Recognition of a nucleotidyltransferase surface by a nanobody

The surface covered on this nucleotidyltransferase from Nanobdella aerobiophila comprises a helix, the loop after it and a strand. The helix offers aromatic, aliphatic and acidic side chains, and the strand offers backbone hydrogen bonds.

Target sequence: MNDLEIIKKVIYDVANEYNIKIDKIILFGSRARGDYREDSDYDILIITEEKIDYNIINDFWISLFDRLTDILHKDIDLILIDKKDFEKKKIYRGFVYYWAEKEGILIK

Starting nanobody: QVQLVETGGGLVQPGGSLRLSCAASGFTFSESIMGWARQVPGKGLEWVSYIYSDGSTKYQDSVKGRFTISRDNAKSTVYLQMNSLKPEDTAVYYCATLRIDYETNRLRASWGQGTQVTVSS

The two are predicted to dock like this:
């Protein structure tokens, strides 16, 4: 299983455990542009259908990190945003959401 | 640029002790979660321990009671005290940092280069 398939599986598995519905997952940054080194970060945008309850978000992050650490030891940059907020923010060049929309690759 | 540099690995007999250190730079150490993972030969990576910014800790079951993680925010250094070492603890040990920005809901994880620990007669 390649790195992206592992990242996708882990995100969906952990989201299901916390009853979080995923809208889509976007790879962005150098790996999406094709100008990366083998040791480059994985830059991943996780778009959820609803805003995540702040009471569970810390445990969600730790669970993601824990399972990704078990499988990968590459640098990872994960960004979480709900669909409504993503649609609002993706138009501003100062935000990573703009570049994820413009250059990103959907991870099915 | 985040840098994590592990030291303190080496060869030790079963039942022995080692103390690993990880010197960190390029981020706000006191606000980060720091941790240790290991890659056992022929197996994947596994988490060993992490320490939160408030000083609370978590340990994998197989190392509880034998390993102690600690941090020194003034020196931007995280430690792993490993006691009662067993041959199955033989691995490359990696320092990691987990940085969560709750305002932007962003998690960034970075890794060190690793240090070898070998437990053998």
């Amino acid at each position: 299983m390649n790195d992206l398939e592992i990242i996708k599986k882990v995100i969906y598995d952990v989201a299901n455990e916390y009853n979080i519905k995923i809208d889509k997952i976007i790879l962005f940054g150098s790996r999406a542009r094709g100008d990366y080194r083998e040791d480059s970060d994985y830059d991943i945008l996780i778009i959820t259908e609803e805003k995540i309850d702040y009471n569970i978000i810390n445990d969600f992050w730790i669970s993601l990190f824990d399972r990704l650490t078990d499988i990968l030891h590459k640098d990872i940059d994960l960004i979480l945003i709900d669909k409504k907020d993503f649609e609002k923010k993706k138009i501003y060049r100062g935000f990573v959401y703009y570049w994820a929309e413009k250059e990103g690759i959907l991870i099915k | 640029q985040v840098q994590l540099v592990e030291t303190g690995g080496g060869l030790v007999q079963p039942g022995g002790s080692l103390r690993l250190s990880c010197a960190a730079s390029g981020f706000t150490f006191s606000e980060s979660i720091m941790g240790w993972a290991r890659q056992v030969p022929g197996k994947g990576l596994e988490w060993v321990s992490y320490i939160y910014s408030d000083g609370s800790t978590k340990y994998q079951d197989s190392v509880k009671g034998r390993f102690t993680i600690s941090r020194d925010n003034a020196k931007s250094t995280v430690y792993l005290q490993m006691n009662s070492l067993k041959p199955e603890d033989t691995a490359v040990y990696y320092c990691a940092t987990l940085r969560i920005d709750y305002e932007t809901n962003r998690l960034r994880a970075s890794w060190g280069q690793g240090t070898q620990v070998t437990v053998s007669s």

Numbering runs sequentially along each chain and follows no antibody scheme. The binder's CDR3 loop pairs with the target strand at Ile76, Leu78 and Leu80 and rests against Trp61 and Phe65 of the target helix. CDR2 also meets the helix, while the framework covers its end and the following loop. All structures and binding changes here are computational predictions, unconfirmed by measurement. Each step modifies the best design so far, called the parent.

Step 1 makes p.Leu107Met in CDR3, where leucine lies against target Trp61 and Leu78 and shares a backbone hydrogen bond with Leu78. The substitution yields a binder predicted to grip about as firmly as the parent. Methionine reproduces these contacts, and the parent stays.

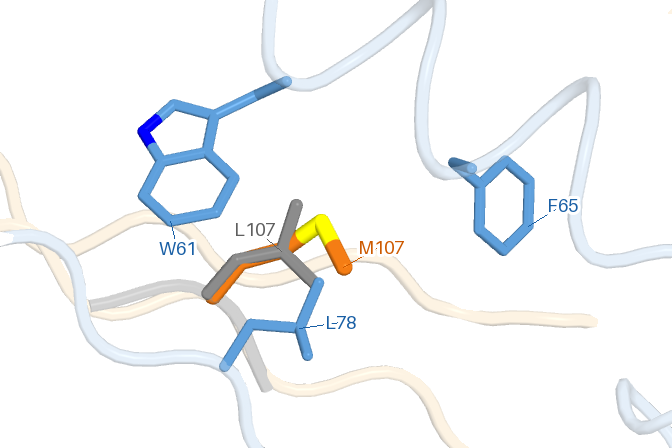
The p.Leu107Met site, with the old side chain gray, the new one orange, and target Trp61, Phe65 and Leu78 blue. The close-ups each come from a single predicted structure, whose polar contacts are dashed; the text follows the consensus of the predictions, so the two can differ.

Step 2, p.Leu107Asn, replaces the same leucine beside target Trp61 and Leu78. Calculations indicate that it strongly disfavors complex formation, and it is dropped. No reliable bound arrangement emerges; a short polar amide probably suits this hydrophobic patch poorly.

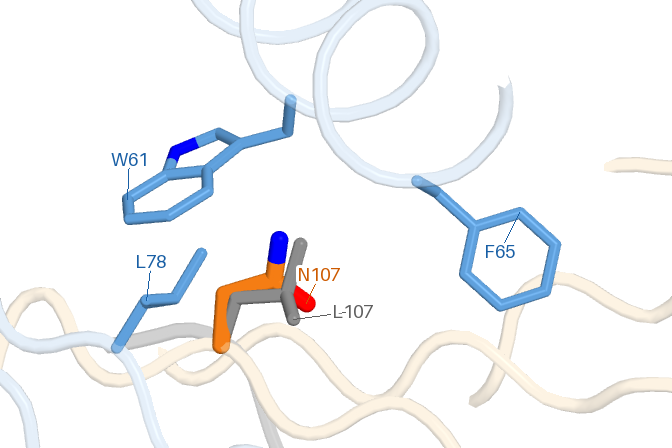
Substitution p.Leu107Asn beside target Trp61, Phe65 and Leu78.

Step 3 combines p.Thr104Met and p.Arg108Tyr in CDR3. The threonine grazes target Ile79, Leu80 and Tyr97, and the arginine leans on target Asp77. So modified, the binder is expected to bind less readily, and the parent stands. Tyrosine still meets Asp77, and methionine stays peripheral. Lost charge complementarity could contribute, but neither substitution is isolated.

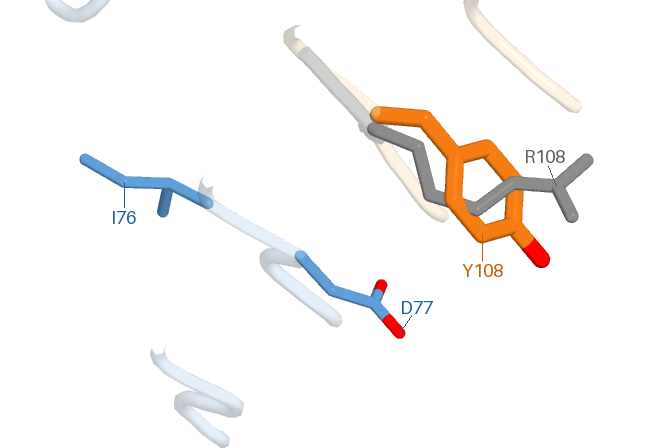
Substitution p.Arg108Tyr beside target Ile76 and Asp77.

Step 4 pairs p.Asn105Leu with p.Ala109Leu in CDR3. The asparagine touches target Leu80, the alanine touches target Phe65, and both bond to the strand backbone. With both leucines in place, the binder is predicted to outbind the parent and replaces it. Binder Leu105 keeps the old contacts, while Leu109 adds packing against target Thr69 and Ile76. In CDR2, Tyr50 trades contact with target Ile62 for a hydrogen bond to target Thr69, and binder Lys58 gains a salt bridge to target Asp66. Better filling between helix and strand is plausible, though the credit belongs to the pair.

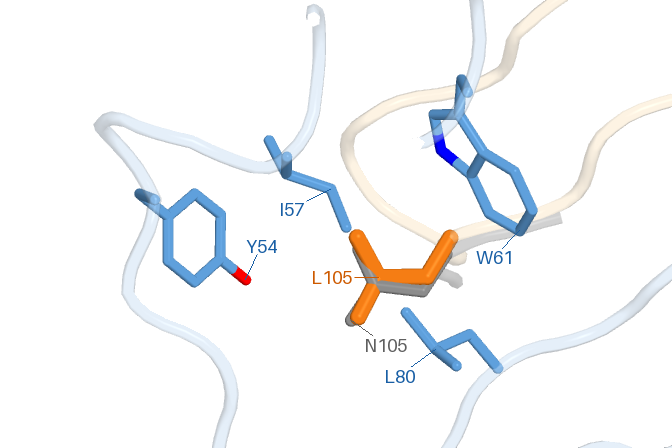
Substitution p.Asn105Leu with target Tyr54, Ile57, Trp61 and Leu80.

Step 5 applies p.Leu107Met to this parent, whose leucine still touches target Trp61 and Leu78. Under this substitution, predicted affinity moves sharply upward, and methionine is carried forward. The contacts are unchanged and do not explain the gain. The contrast with step 1 suggests that flexible methionine fits better between the newly installed leucines.

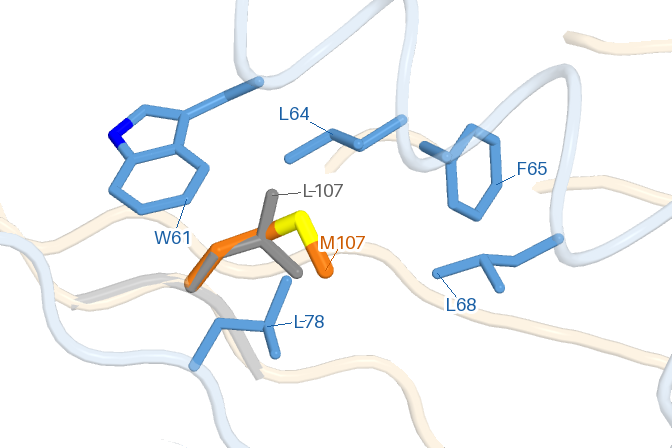
Substitution p.Leu107Met with target Trp61, Leu64, Phe65, Leu68 and Leu78.

Step 6 joins p.Tyr50Phe and p.Leu109Val. The tyrosine touches target Phe65 and Asp66 and bonds to Thr69; the leucine contacts target Phe65, Thr69 and Ile76. The pair yields a binder modelled to grip far less firmly and is discarded. Both new side chains pack only against Phe65, and the salt bridge from binder Lys58 disappears. Valine's shorter reach may matter, but the effects are not separated.

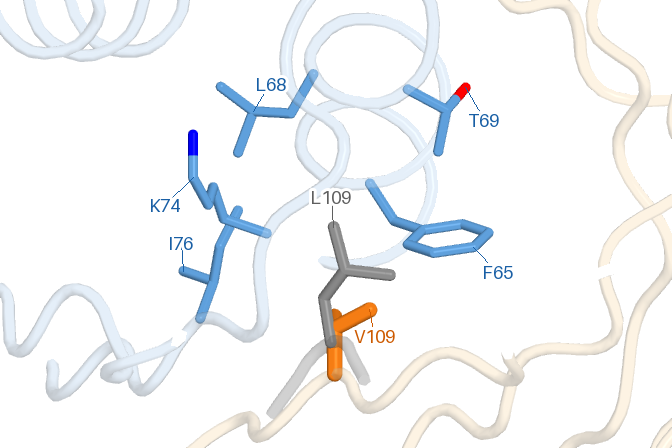
Substitution p.Leu109Val with target Phe65, Leu68, Thr69, Lys74 and Ile76.

Step 7, p.Tyr50Gly, removes that tyrosine side chain from target Phe65, Asp66 and Thr69. Calculations indicate that this favors complex formation, making it the parent. Glycine has no lasting target contact, but binder Trp47 now meets target Thr69, binder Tyr52 bonds to target Asp66, and binder Ala96 reaches target Phe65. Removing the ring may let its neighbors settle against the helix.

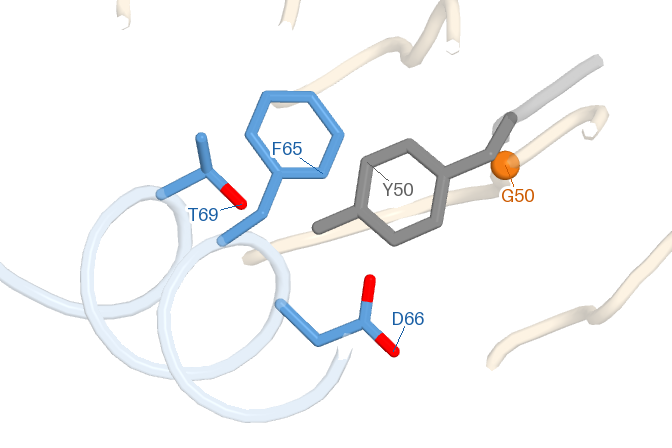
Substitution p.Tyr50Gly with target Phe65, Asp66 and Thr69.

Step 8 makes p.Leu98Met in CDR3, where leucine rests on target Trp61 and Phe65. The binder is expected to bind about as before, so leucine stays. Methionine additionally reaches target Ile62, but the two hydrophobic chains apparently serve equally well.

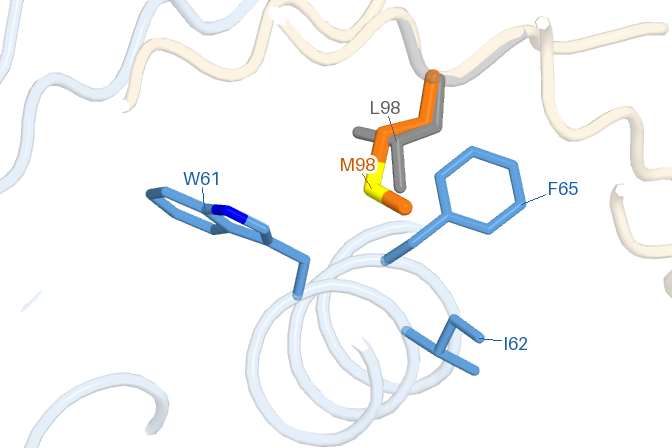
Substitution p.Leu98Met beside target Trp61, Ile62 and Phe65.

Step 9, p.Leu109Tyr, replaces a leucine now surrounded by target Phe65, Leu68, Thr69 and Ile76. With tyrosine in place, the binder is predicted to fall far short of the parent, which stays. Contact with Leu68 is lost, and binder Leu45, Trp47 and Leu98 each lose a partner. The larger ring probably wedges the surfaces apart.

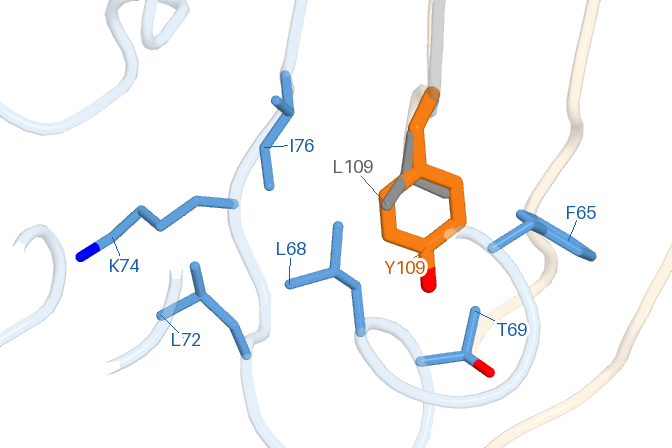
Substitution p.Leu109Tyr with target Phe65, Leu68, Thr69 and Ile76.

Step 10 makes p.Leu98Val at the contact with target Trp61 and Phe65. Under this substitution, computed affinity moves steeply downward, and leucine is retained. Valine keeps Phe65 but loses Trp61, while binder Ile33 and Leu45 also shed contacts. It is probably too short to span both rings.

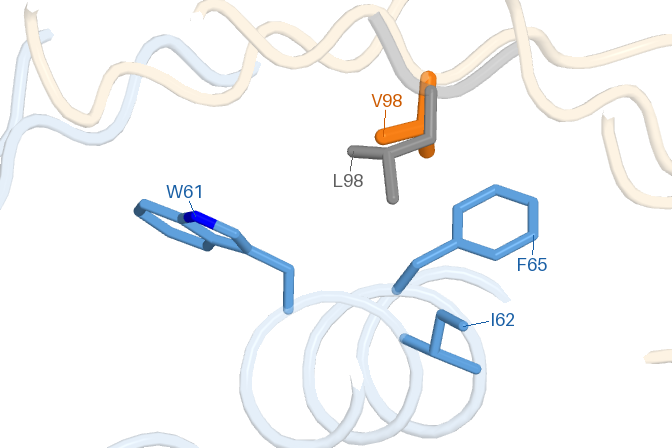
Substitution p.Leu98Val beside target Trp61, Ile62 and Phe65.

Step 11 tests p.Arg108Tyr alone, where arginine currently forms a salt bridge with target Asp77. It yields a binder predicted to grip about as firmly, and the parent stands. Tyrosine lies against Asp77, so this bridge seems dispensable. That casts suspicion on p.Thr104Met in step 3, although the parents differ.

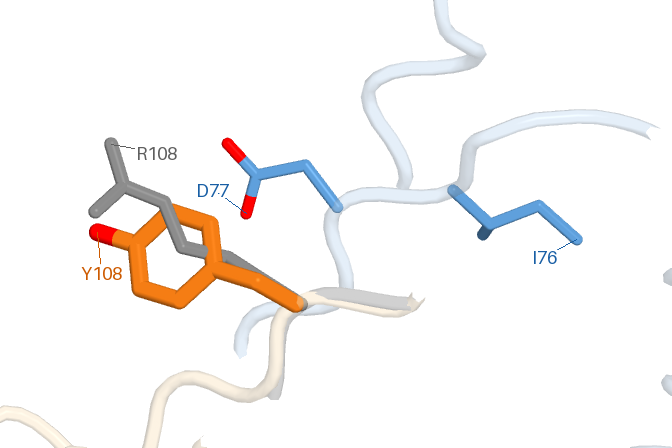
Substitution p.Arg108Tyr with target Ile76 and Asp77.

Step 12, p.Ile100Ala, shortens a CDR3 side chain lying on target Trp61. Calculations indicate that it is roughly neutral toward complex formation, and it is not adopted. Alanine only brushes Trp61, suggesting that isoleucine's contact contributes little.

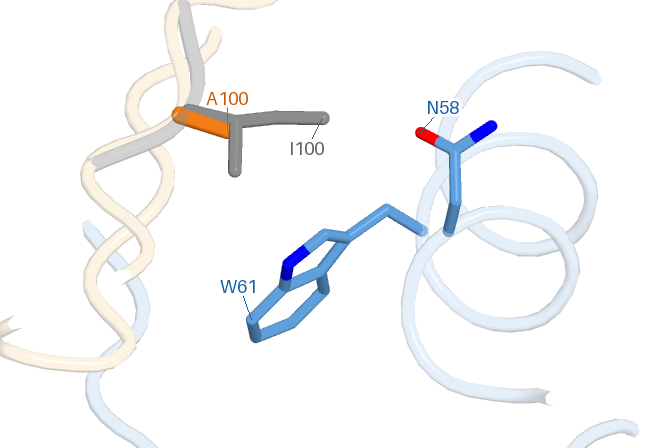
Substitution p.Ile100Ala beside target Asn58 and Trp61.

Step 13 makes p.Leu109Thr amid the leucine's target partners Phe65, Leu68, Thr69 and Ile76. The binder is now expected to bind less readily, and leucine stays. Threonine adds a hydrogen bond to the Ile76 backbone but packs only against Phe65. The polar bond apparently cannot repay the lost hydrophobic contact.

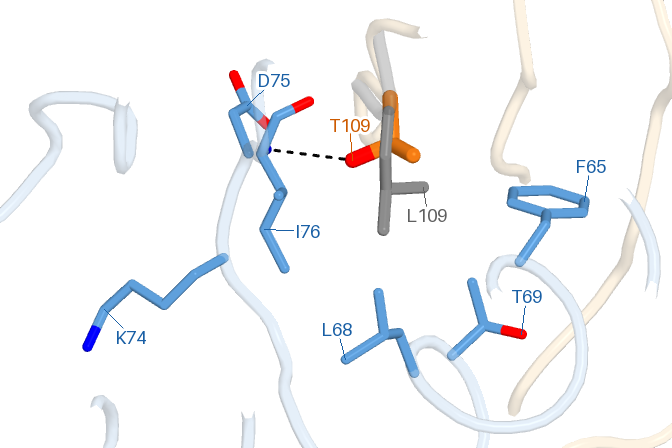
Substitution p.Leu109Thr with target Phe65, Leu68, Thr69 and Ile76.

Step 14, p.Leu105Tyr, alters a residue touching target Ile57 and Leu80. With tyrosine in place, the modelled binder appears to match the parent, which is kept. Tyrosine loses Ile57 but retains both packing and backbone bonding with Leu80, which may suffice.

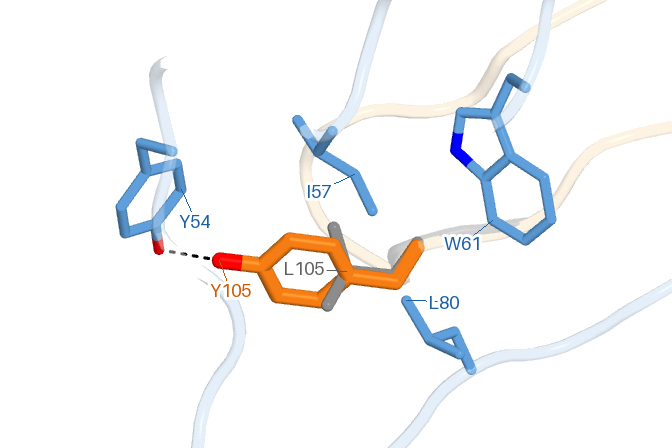
Substitution p.Leu105Tyr with target Tyr54, Ile57, Trp61 and Leu80.

Step 15 combines p.Arg106Ala and p.Leu109Met in CDR3. The arginine forms a salt bridge with target Asp77 and touches Ile79; the leucine meets target Phe65, Leu68, Thr69 and Ile76. Under the pair, predicted affinity moves downward, and neither is kept. Alanine loses the bridge and scarcely reaches the target, while methionine loses Thr69. Either loss could be responsible.

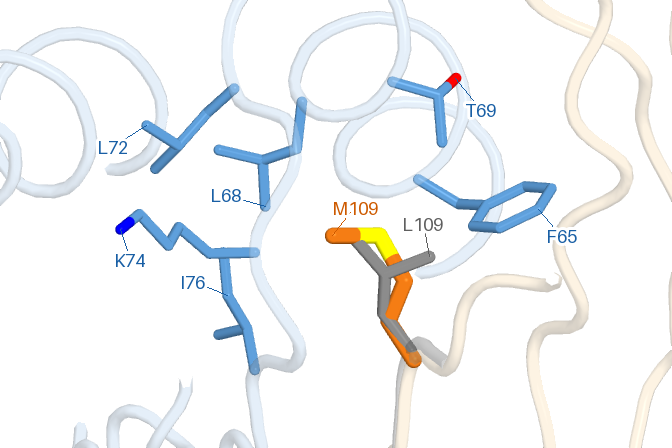
Substitution p.Leu109Met with target Phe65, Leu68, Thr69 and Ile76.

Step 16 pairs p.Tyr52Thr in CDR2 with p.Thr104Ile. The tyrosine touches target Ile62 and bonds to Asp66; binder Thr104 skims target Ile79, Leu80 and Tyr97. The pair yields a binder predicted to grip more firmly, which becomes the parent. Both new residues make only glancing contact, while binder Leu98 gains target Ile62. A smaller CDR2 residue may ease the approach to the helix, but the contacts explain little and neither substitution is isolated.

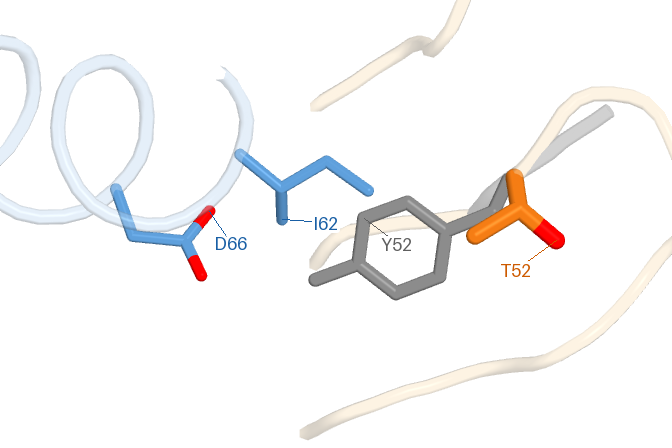
Substitution p.Tyr52Thr beside target Ile62 and Asp66.

Step 17 joins p.Glu31Ser, at a CDR1 position without persistent target contact, and p.Leu105Phe, where leucine meets target Leu80. Calculations indicate that the pair is about neutral toward complex formation, so the parent stays. Serine remains unengaged, while phenylalanine adds target Ile52, Tyr54 and Ile57 without evident benefit.

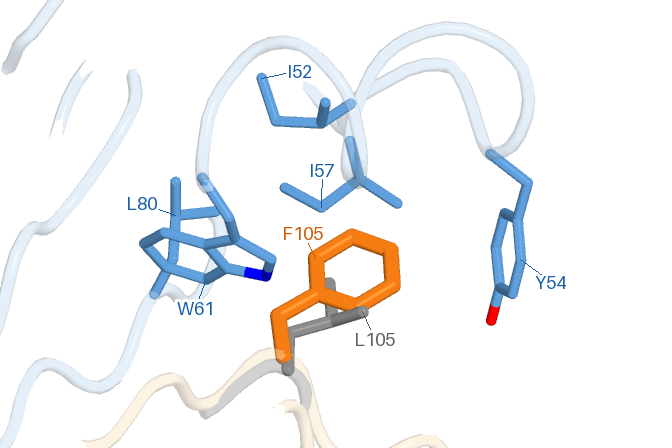
Substitution p.Leu105Phe with target Ile52, Tyr54, Ile57, Trp61 and Leu80.

The best design is that of step 16, carrying p.Tyr50Gly, p.Tyr52Thr, p.Thr104Ile, p.Asn105Leu, p.Leu107Met and p.Ala109Leu. It is predicted to bind far better than the starting nanobody, with a confidently modelled interface.

Final sequence: QVQLVETGGGLVQPGGSLRLSCAASGFTFSESIMGWARQVPGKGLEWVSGITSDGSTKYQDSVKGRFTISRDNAKSTVYLQMNSLKPEDTAVYYCATLRIDYEILRMRLSWGQGTQVTVSS

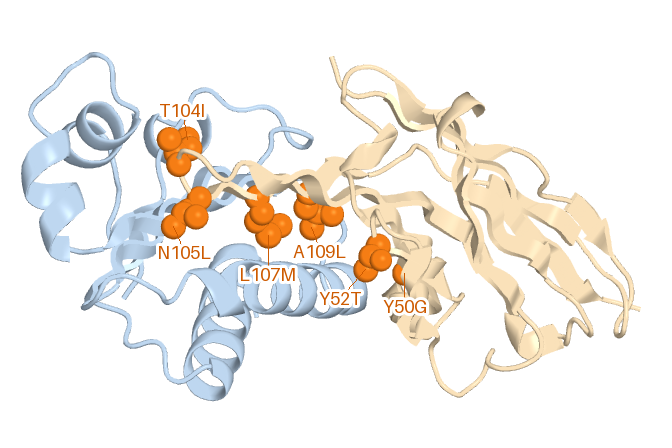
The whole final complex, with the target pale blue, the binder pale orange and side chains that differ from the start as orange spheres.

The predictions favor a binder whose CDR3 pairs with the target strand through the backbone at positions 105, 107 and 109, while hydrophobic side chains cover target Trp61 and Phe65. Binder position 109 does best with leucine, and 107 with methionine once leucines flank it. Position 98 needs the reach of leucine or methionine, whereas 105 accepts leucine or an aromatic ring, and 100 and 108 tolerate the single substitutions tried. Small CDR2 residues are favored, glycine at 50 and, less certainly, threonine at 52. The preferred design also holds salt bridges from binder Lys58 and Arg106 to target Asp66 and Asp77, and framework contacts through Leu45, Trp47 and Trp111, none tested alone. In the binder, the predictions argue against asparagine at 107, valine at 98, and tyrosine, threonine or possibly valine at 109.